# An antibody Fv against a Microbacteriaceae DNA-binding protein

The target, a DNA-binding protein from Microbacteriaceae or possibly one domain of it: MSTQALFTLREIAEQLSIPYEVVRDNVYAGRWPHSKFSERTRRMSAEDVERVRAMTHHEPSDPTRSEAHQRTKRMRELLRAV

The starting antibody Fv: VH: QVQLQESGPGLVKPSETLSLTCTVSGGSVNSKSHSLGWIRQPPGKGLEWIGSILGIRYIYYNPSLKSRVTISVDTSKNQFSLKMNSMTAADTAVYYCARLGHFISDDDDGDSPYAWEYWGQGTLVTVSS VL: QSALTQPPSVSGAPGQRVAISCTGSSANSDDSDYIHWYQQLPRTAPKLLIYGGSKRPSGVPDRFSGSQSGTSASLVITGLQPEDEADYFCQSKLHKESLYVFGTGTKVTVL

Computed backbone of the complex, before any changes:
């Protein structure tokens, strides 16, 4: 079992290929798991990232019709909770 | 250096739709690094954030206005736009487009870009009954 | 009620010191939310004066200073000059609300 490094929110944004503002908003709003070292010093582990991936994962329910719409709606709801 | 310029009609009839455009120079409307936004100020009053867009797909609205506001981007013209339906006299204001600044800090969670650094000159929109 | 409250007006003679408070509501504000300040001269767009609670953008004179403690902030103008007569607004992004809010505004009058 490896020791987990802690990453800056800007590093996490790069890992997830999403804007830094999106990562920061979700962390500071308390929507994403993270380590809080001070009011303005927040870090995420690889386990935290995997939890976010699980939270945002979209499983297809009907691959023939609404798949893209359902994924977009779910992602928007999770990210827009910012 | 970044410059923003609002354009659109200065007079709108009650119940009609306001349509404003902001032209951006010295930067891209498709940047994922800087939010672009619309902020208004009724004459003699304070500032109200209407909404913002980051890159072309992350759009946020003031909940008090969300039901009648649409923000969109035209990357070919390097512009972003505001539409506001069902205008009333209470919507008479100077409308600004603006962009968040990019500020880097080593002792916090990096830059904190939530300050509006660049502003257009503003355009007065009057809703006349 | 506004999430960021400022006094309606302050005044001072040339050369004096004035201070403007910006007080966040505990219901809406969080200690991690930075407070920024804008100067708005008559009939002009707001100009960013202080960001991140205390930092000055390039070109802002050092007689303007900001401080922040928790959800409350202060803008101080020393050596008050006639051109400082303007409206001043604080601003924050309320992360819990995903909302940009501006303070109620303060008119500074130079006597």
């Amino acid at each position: 079992m490896s020791t987990q490094a802690l990453f800056t929110l800007r590093e996490i944004a790069e890992q997830l290929s999403i804007p830094y503002e999106v990562v920061r908003d979700n962390v500071y709003a308390g929507r994403w798991p993270h380590s809080k070292f001070s009011e303005r010093t927040r870090r995420m582990s690889a386990e935290d990232v995997e939890r976010v991936r699980a939270m945002t994962h979209h499983e297809p329910s009907d691959p023939t019709r609404s798949e893209a719409h359902q994924r977009t709606k779910r992602m928007r709801e999770l990210l827009r909770a910012v | 250096q970044v410059q923003l310029q609002e354009s659109g009609p200065g007079l709108v009839k009650p119940s009609e739709t306001l349509s404003l455009t902001c032209t951006v120079s010295g930067g891209s409307v498709n940047s994922k690094s800087h939010s672009l936004g619309w902020i208004r100020q009724p004459p003699g009053k304070g500032l109200e954030w209407i909404g913002s867009i980051l890159g072309i797909r992350y759009i946020y609205y003031n909940p008090s206005l969300k039901s009648r506001v649409t923000i969109s981007v035209d990357t070919s013209k390097n512009q972003f736009s505001l539409k506001m339906n069902s205008m009333t006299a209470a919507d008479t204001a100077v409308y600004y487009c603006a962009r968040l600044g990019h500020f880097i800090s080593d002792d916090d969670d990096g830059d904190s870009p939530y300050a509006w650094e660049y502003w257009g000159q503003g355009t007065l929109v009057t809703v006349s009954s | 009620q506004s999430a960021l409250t400022q006094p309606p007006s302050v005044s001072g003679a040339p050369g004096q010191r004035v201070a403007i408070s910006c007080t966040g509501s505990s219901a809406n504000s969080d200690d991690s939310d930075y407070i920024h300040w804008y100067q708005q001269l008559p009939r002009t767009a707001p100009k960013l004066l202080i960001y991140g609670g205390s930092k000055r953008p390039s070109g802002v004179p050092d007689r303007f200073s900001g401080s922040q403690s928790g959800t409350s902030a202060s803008l101080v103008i020393t050596g008050l000059q006639p051109e400082d007569e303007a409206d001043y607004f604080c601003q924050s992004k309320l992360h819990k609300e995903s909302l940009y809010v501006f303070g109620t505004g303060t008119k500074v009058t130079v006597l």

Every structure and binding effect here was computed, not measured. Antibody residues carry HC or LC, for heavy or light chain, and are numbered sequentially along each chain. Residues without a chain label belong to the target.

## The site

Let's begin with the surface the antibody faced. One helix presented Tyr20, Glu21, Val22, Arg24, Asp25, Tyr28 and Ala29, with Pro19 just before it. Around it lay Arg10, on another helix, and a stretch of strand and loop bearing Lys36, Glu39, Arg40, Thr41, Arg42 and Arg43. So the site was rich in positive charge, with an acidic patch at Glu21 and Asp25.

In the starting design, CDR-H1 and CDR-H2 covered Pro19 and Glu21, while the aspartates of CDR-H3 reached Arg10 and Arg43. CDR-L1 lay along Glu39 and Arg40, and CDR-L3 met the helix. This design was the current lead as we began.

## The rim and the CDR-H3 aspartates

The first candidate was HC Ile59→Pro / LC Glu97→Arg. According to the structural model, the pair decreased binding. Neither position, in CDR-H2 and CDR-L3 respectively, touched the target consistently before or after. Elsewhere, though, LC Lys93 lost its salt bridge to Glu21, HC Lys32 left Pro19, and HC Asp109 left Arg42. Proline restricts the backbone and the arginine reversed a charge, so either could have acted indirectly. We kept neither.

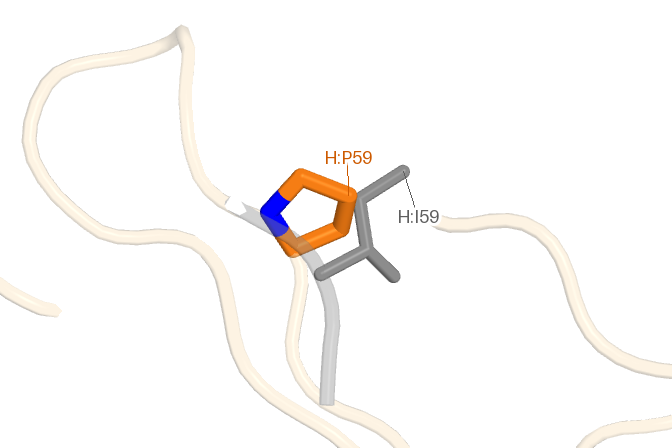
HC Ile59→Pro, with the old side chain gray and the new one orange; target residues, blue in these close-ups, are too distant to appear here. Each close-up shows one of several predicted models, with close polar atoms joined by dashes; the text goes by what most predictions agree on, which may be fewer bonds.

Next, the HC Asp108→Tyr / HC Asp111→Ala variant was predicted to bind far less avidly than the current lead. HC Asp108 had only grazed Arg40 and Arg43, but HC Asp111 had formed a salt bridge with Arg10. With both replaced, the antibody could not be placed reliably on the target. Stripping negative charge from a loop that faced arginines is a plausible cause, although we cannot divide the blame. Both aspartates stayed.

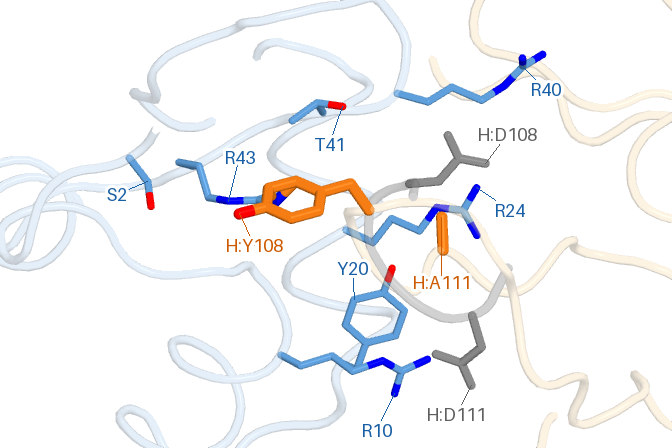
HC Asp108→Tyr / HC Asp111→Ala, near Arg10, Arg40 and Arg43.

## Around Pro19 and Arg40

HC Leu54→Tyr, in CDR-H2, seemed to enhance predicted affinity. The tyrosine rested against Pro19 and Glu21, just as the leucine had, but the antibody settled into a different position. New hydrogen bonds joined HC His102 to Glu21, HC Asp111 to Tyr28, and HC Ser112 to Arg10. In exchange, HC Asp109 gave up its bonds to Tyr20 and Tyr28, and HC Lys32 left Pro19. Aromatic rings stack well on proline, and this one may have reseated CDR-H3 from a distance. This candidate became the current lead.

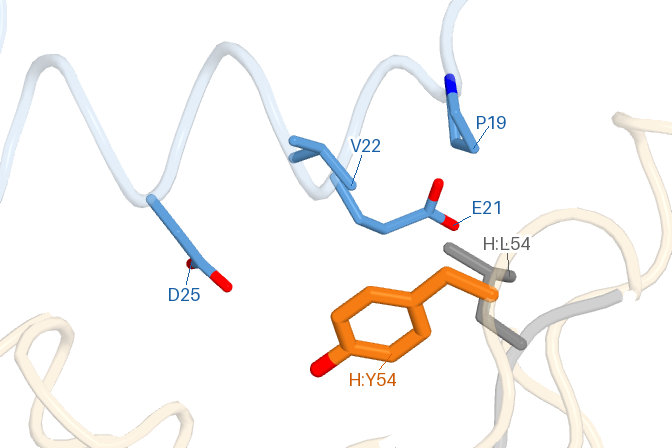
HC Leu54→Tyr, beside Pro19, Glu21, Val22 and Asp25.

When we compared LC Tyr34→Arg with the current lead, the predicted advantage went to the lead. This CDR-L1 tyrosine had lain against Arg40, and the mutation put a positive charge beside that residue instead. The antibody shifted, and the three hydrogen bonds we had just gained disappeared. HC Asp108 picked up Leu9 and a salt bridge to Arg43, but that apparently did not offset the likely repulsion. The tyrosine stayed.

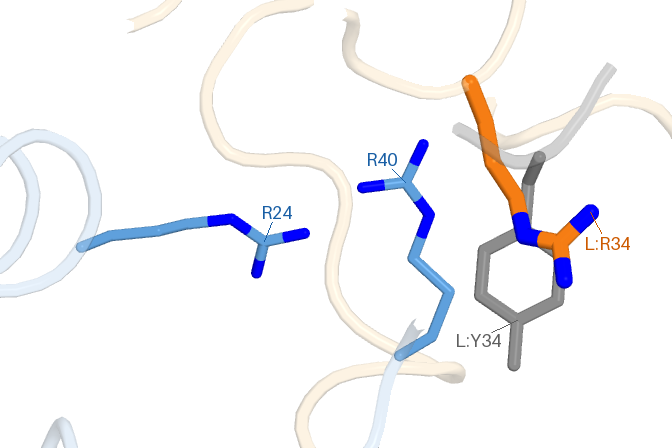
LC Tyr34→Arg, near Arg24 and Arg40.

According to the model, HC Tyr54→Asn / LC Ser32→Arg sharply decreased binding. No dependable arrangement of the complex emerged, so we have only the old contacts to reason from. Asparagine offered less surface to lay against Pro19 and Glu21. LC Ser32 had made a backbone hydrogen bond with Arg40, and an arginine there could bring both crowding and repulsion. Either mutation might have been responsible, and both were dropped.

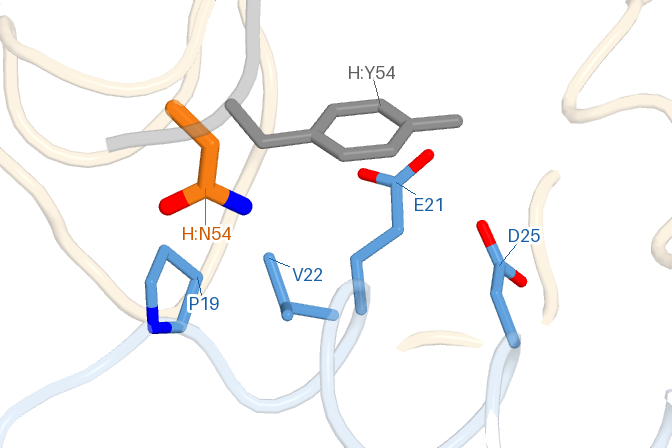
HC Tyr54→Asn, with Pro19, Glu21, Val22 and Asp25.

## CDR-H3 beside Arg10 and Tyr20

The HC Ser112→Trp variant was expected to bind much less avidly than the current lead. The serine had hydrogen-bonded to Arg10 and nestled against Tyr20, with a backbone hydrogen bond there too. Tryptophan instead lay against Glu21 and made a backbone bond with Arg24. The complex shifted, HC Tyr114 left Tyr20, and HC His102 and HC Asp111 lost their bonds to Glu21 and Tyr28, while HC Asp108 and HC Asp109 found new partners. The large ring probably could not fit where the serine had sat, and it was discarded.

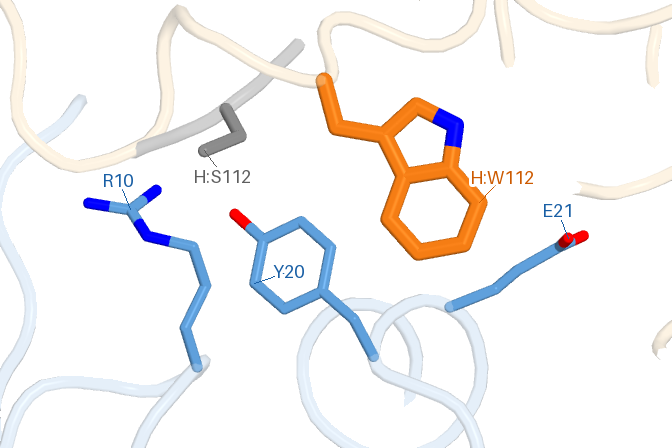
HC Ser112→Trp, among Arg10, Tyr20 and Glu21.

At the same position, HC Ser112→Asp appeared to raise computed affinity. Aspartate kept the contacts with Tyr20, turned the hydrogen bond with Arg10 into a salt bridge, and added a backbone hydrogen bond with Arg24. Think of it as a side chain likely still small enough for the space, but now carrying the charge that complements arginine. It joined HC Tyr54 in the current lead.

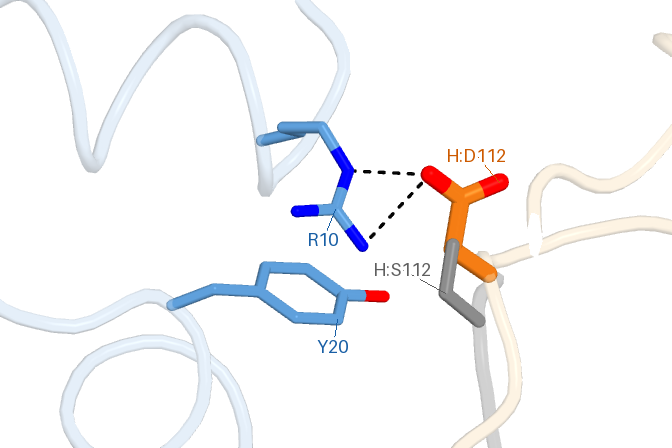
HC Ser112→Asp, facing Arg10 and Tyr20.

For HC Tyr54→Ser / HC Asp112→Asn against the current lead, predicted binding favored the lead by a wide margin. The serine still touched Pro19 and could hydrogen-bond to Glu21. The asparagine, however, held no lasting contact, despite being nearly the shape of aspartate. HC Asp111 also lost its hydrogen bond to Tyr28 and its backbone pairing with Arg40, as HC Asp108 and HC Asp109 engaged residues from Thr41 to Arg43. That suggests the charge helped position the loop, but remember that the aromatic ring went at the same time. We kept the lead.

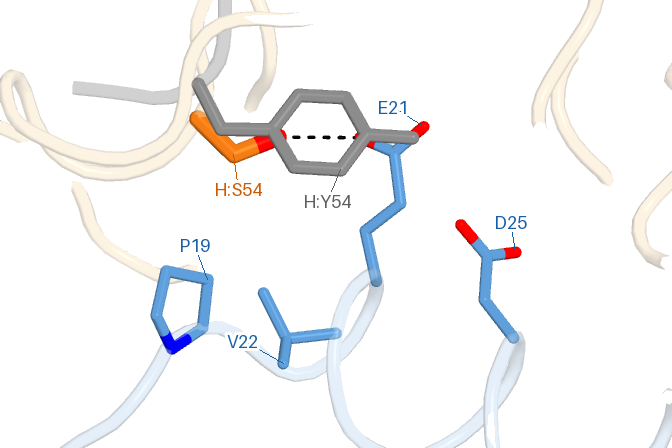
HC Tyr54→Ser, near Pro19, Glu21, Val22 and Asp25.

## Along the helix face

The structural model indicated that HC Leu100→Val greatly decreased binding. This leucine, at the base of CDR-H3, had leaned on Glu21. Valine is shorter by just one carbon, yet the variant had no reliable placement on the target. Perhaps branching next to the backbone disturbed the loop, but that modest contact alone does not explain so large an effect. Leucine was retained.

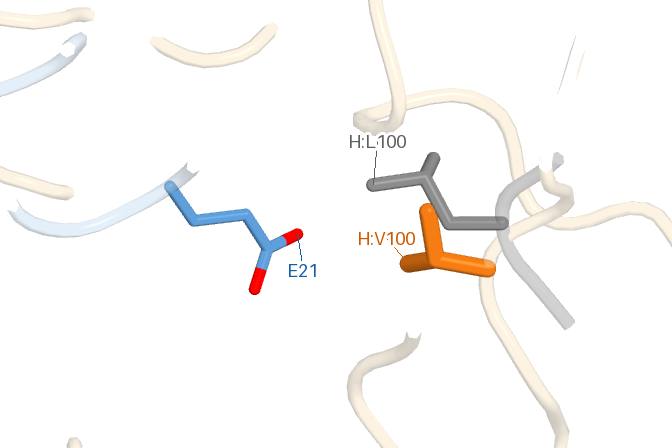
HC Leu100→Val, next to Glu21.

The HC Gly110→Leu / LC Asp33→Lys variant was likely, by prediction, to bind far less avidly than the current lead. The CDR-H3 glycine had only brushed Arg40 and Thr41, while the CDR-L1 aspartate had formed a salt bridge with Arg24 and rested on Tyr28. Here, too, the model could not settle on a complex. Lysine would replace attraction to Arg24 with repulsion, and leucine could crowd or stiffen the loop. We could not separate these effects, and neither mutation went forward.

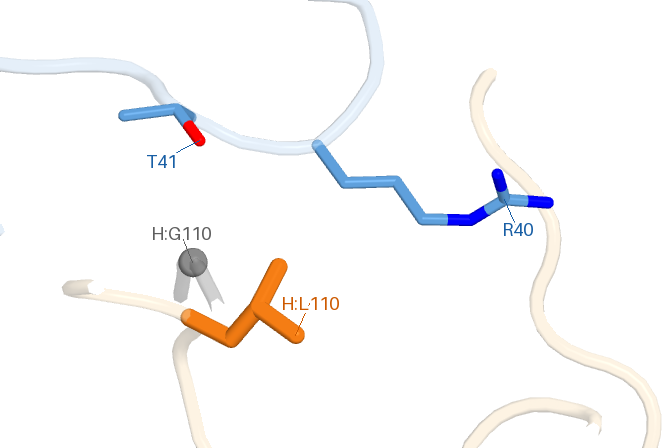
HC Gly110→Leu, near Arg40 and Thr41.

HC His102→Val, also in CDR-H3, seemed to leave predicted affinity intact. Histidine had touched Tyr20 and hydrogen-bonded to Glu21, and valine kept only the Tyr20 contact. The hydrogen bond was presumably worth little, perhaps because Glu21 had other partners. With no clear gain, the current lead kept its histidine.

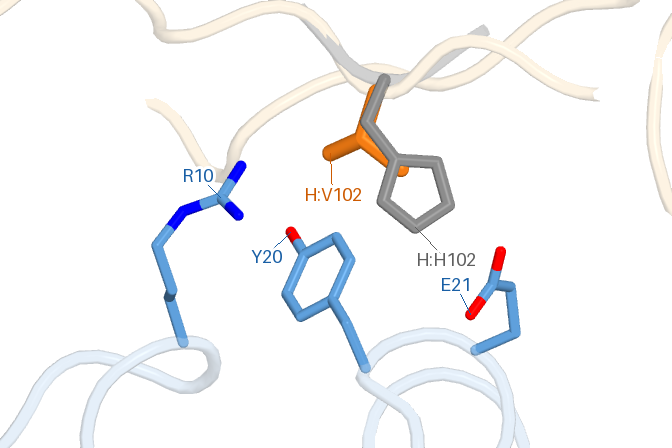
HC His102→Val, with Arg10, Tyr20 and Glu21.

## CDR-H1 and its partners in other loops

Setting HC Ser33→Asp / LC Lys96→Ser against the current lead, the modelled binding advantage went to the variant. The CDR-H1 position had no regular contact in either form. In CDR-L3, the lysine had lain against Ala29, whereas serine only skimmed Ala29 and Arg31. The new contacts appeared in CDR-L1, where LC Asp30 gained a salt bridge to Lys36 and a backbone hydrogen bond with Arg42, and LC Ser32 gained one with Arg40. Both mutations made the antibody more negative, which may suit this basic surface, but neither was tested alone. Both entered the current lead.

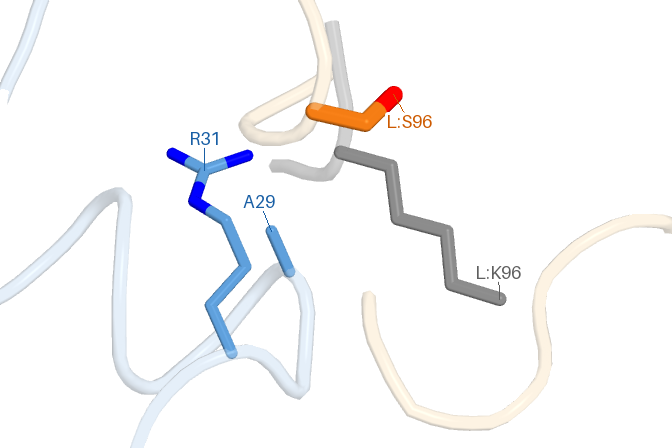
LC Lys96→Ser, near Ala29 and Arg31.

According to the model, HC Ser35→Lys / HC Asp112→Ser decreased binding. In CDR-H1, lysine converted a hydrogen bond with Glu21 into a salt bridge, which sounds attractive. But the serine in CDR-H3 held none of the aspartate's contacts with Arg10, Tyr20 and Arg24, and HC Leu100, HC His102 and HC Asp111 each lost a contact too. Given the earlier comparison of serine and aspartate, that reversal probably contributed, and the lysine's own effect remains unknown. The lead was unchanged.

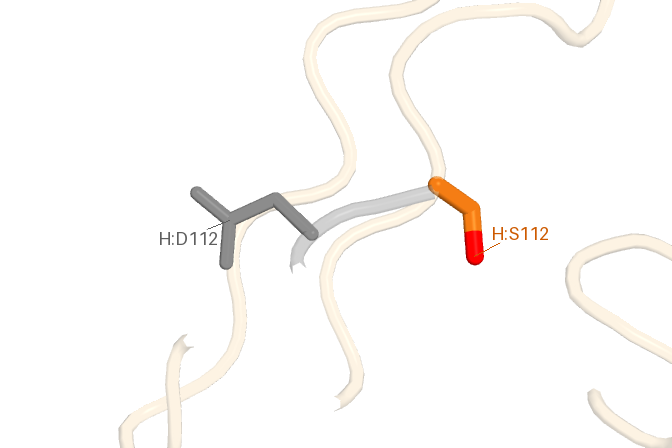
HC Asp112→Ser, with the old binder laid onto the new pose and no target residue near enough to draw.

## CDR-L3 and Asp25

The LC His95→Tyr variant was predicted to bind less avidly than the current lead. Histidine had spread across Arg24, Asp25, Tyr28 and Ala29, and hydrogen-bonded to Asp25. Tyrosine covered similar ground but bonded to Arg24 instead. Although HC Tyr114 gained a bond to Asp25, LC Ser98 lost one, and CDR-L1 lost contacts with Glu39 and Arg42. The longer side chain may have been poorly placed to reach Asp25, and we kept histidine.

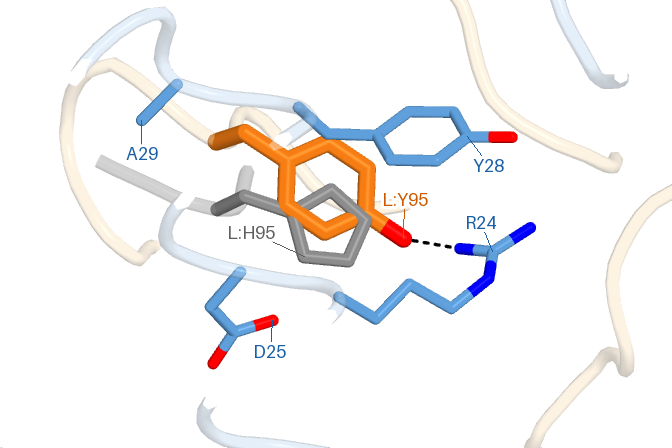
LC His95→Tyr, against Arg24, Asp25, Tyr28 and Ala29.

LC His95→Phe seemed to diminish computed affinity severely. The ring touched the same residues as histidine, but it could not hydrogen-bond to any of them. The same CDR-L1 contacts went, along with that of HC Leu100 with Glu21, despite new backbone bonds elsewhere. Taken together, the three side chains suggest that this spot rewarded a polar ring, ideally one bonded to Asp25. Histidine stayed again.

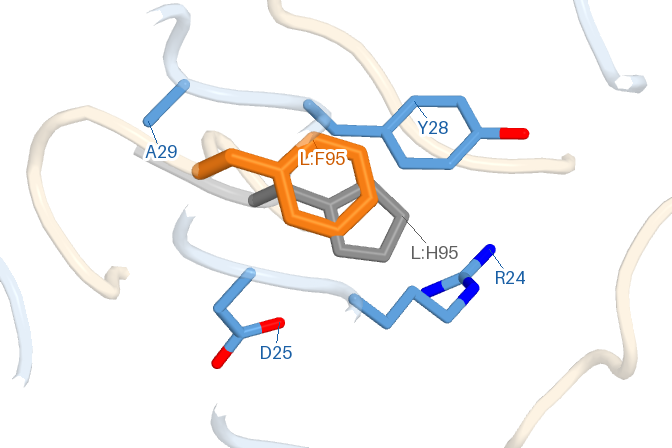
LC His95→Phe, over Arg24, Asp25, Tyr28 and Ala29.

For LC Lys93→Tyr versus the current lead, the predicted advantage lay heavily with the lead. Lysine had formed salt bridges with both Glu21 and Asp25. Tyrosine touched and hydrogen-bonded to Asp25 alone, and HC Leu100 also came away from Glu21. A neutral hydroxyl was probably a poor substitute for a positive charge between two carboxylates, and the lysine was retained.

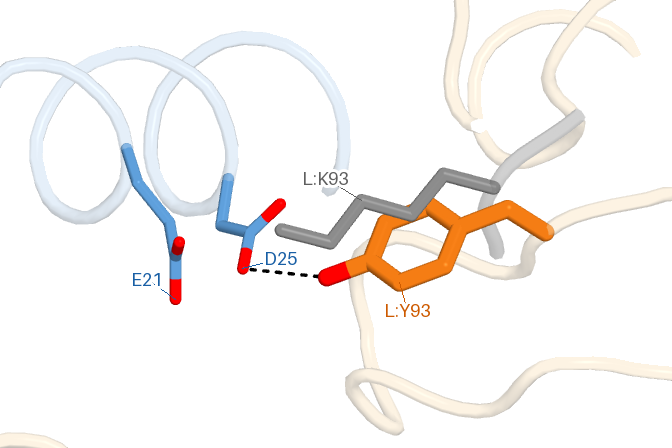
LC Lys93→Tyr, beside Glu21 and Asp25.

## What this target wants

The best design overall carried HC Ser33→Asp / HC Leu54→Tyr / HC Ser112→Asp / LC Lys96→Ser. It had a confidently modelled interface and was predicted to bind far better than the starting antibody.

Its sequence: VH: QVQLQESGPGLVKPSETLSLTCTVSGGSVNSKDHSLGWIRQPPGKGLEWIGSIYGIRYIYYNPSLKSRVTISVDTSKNQFSLKMNSMTAADTAVYYCARLGHFISDDDDGDDPYAWEYWGQGTLVTVSS VL: QSALTQPPSVSGAPGQRVAISCTGSSANSDDSDYIHWYQQLPRTAPKLLIYGGSKRPSGVPDRFSGSQSGTSASLVITGLQPEDEADYFCQSKLHSESLYVFGTGTKVTVL

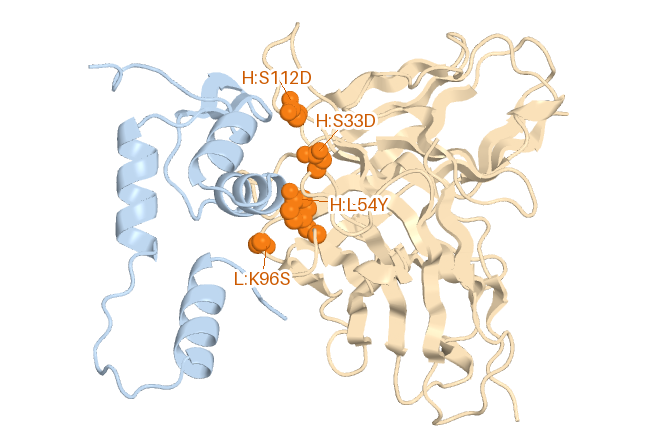
The whole final complex, with the target pale blue, the antibody pale orange, and side chains that differ from the start as orange spheres.

So what should you take away? The predictions favor matching charge patch by patch. The basic residues took aspartates: HC Asp112 at Arg10, HC Asp111 at Arg43, LC Asp33 at Arg24, and LC Asp30 at Lys36. Of these, only HC Asp112 was tested by single mutations. The acidic patch at Glu21 and Asp25 preferred the positive charge of LC Lys93, with the polar ring of LC His95 alongside.

For shape, the predictions favor an aromatic HC Tyr54 over Pro19, a neutral ring at LC Tyr34 against Arg40, and leucine at HC position 100 beside Glu21. HC position 102 was more forgiving, accepting valine.

They argue against positive charge next to Arg40, bulk at HC position 112, a wholly nonpolar ring at LC position 95 and, on the evidence of paired mutations, removing aspartates that face arginines. And they favor judging each mutation across the whole interface, because many of the contacts that changed lay in another loop entirely.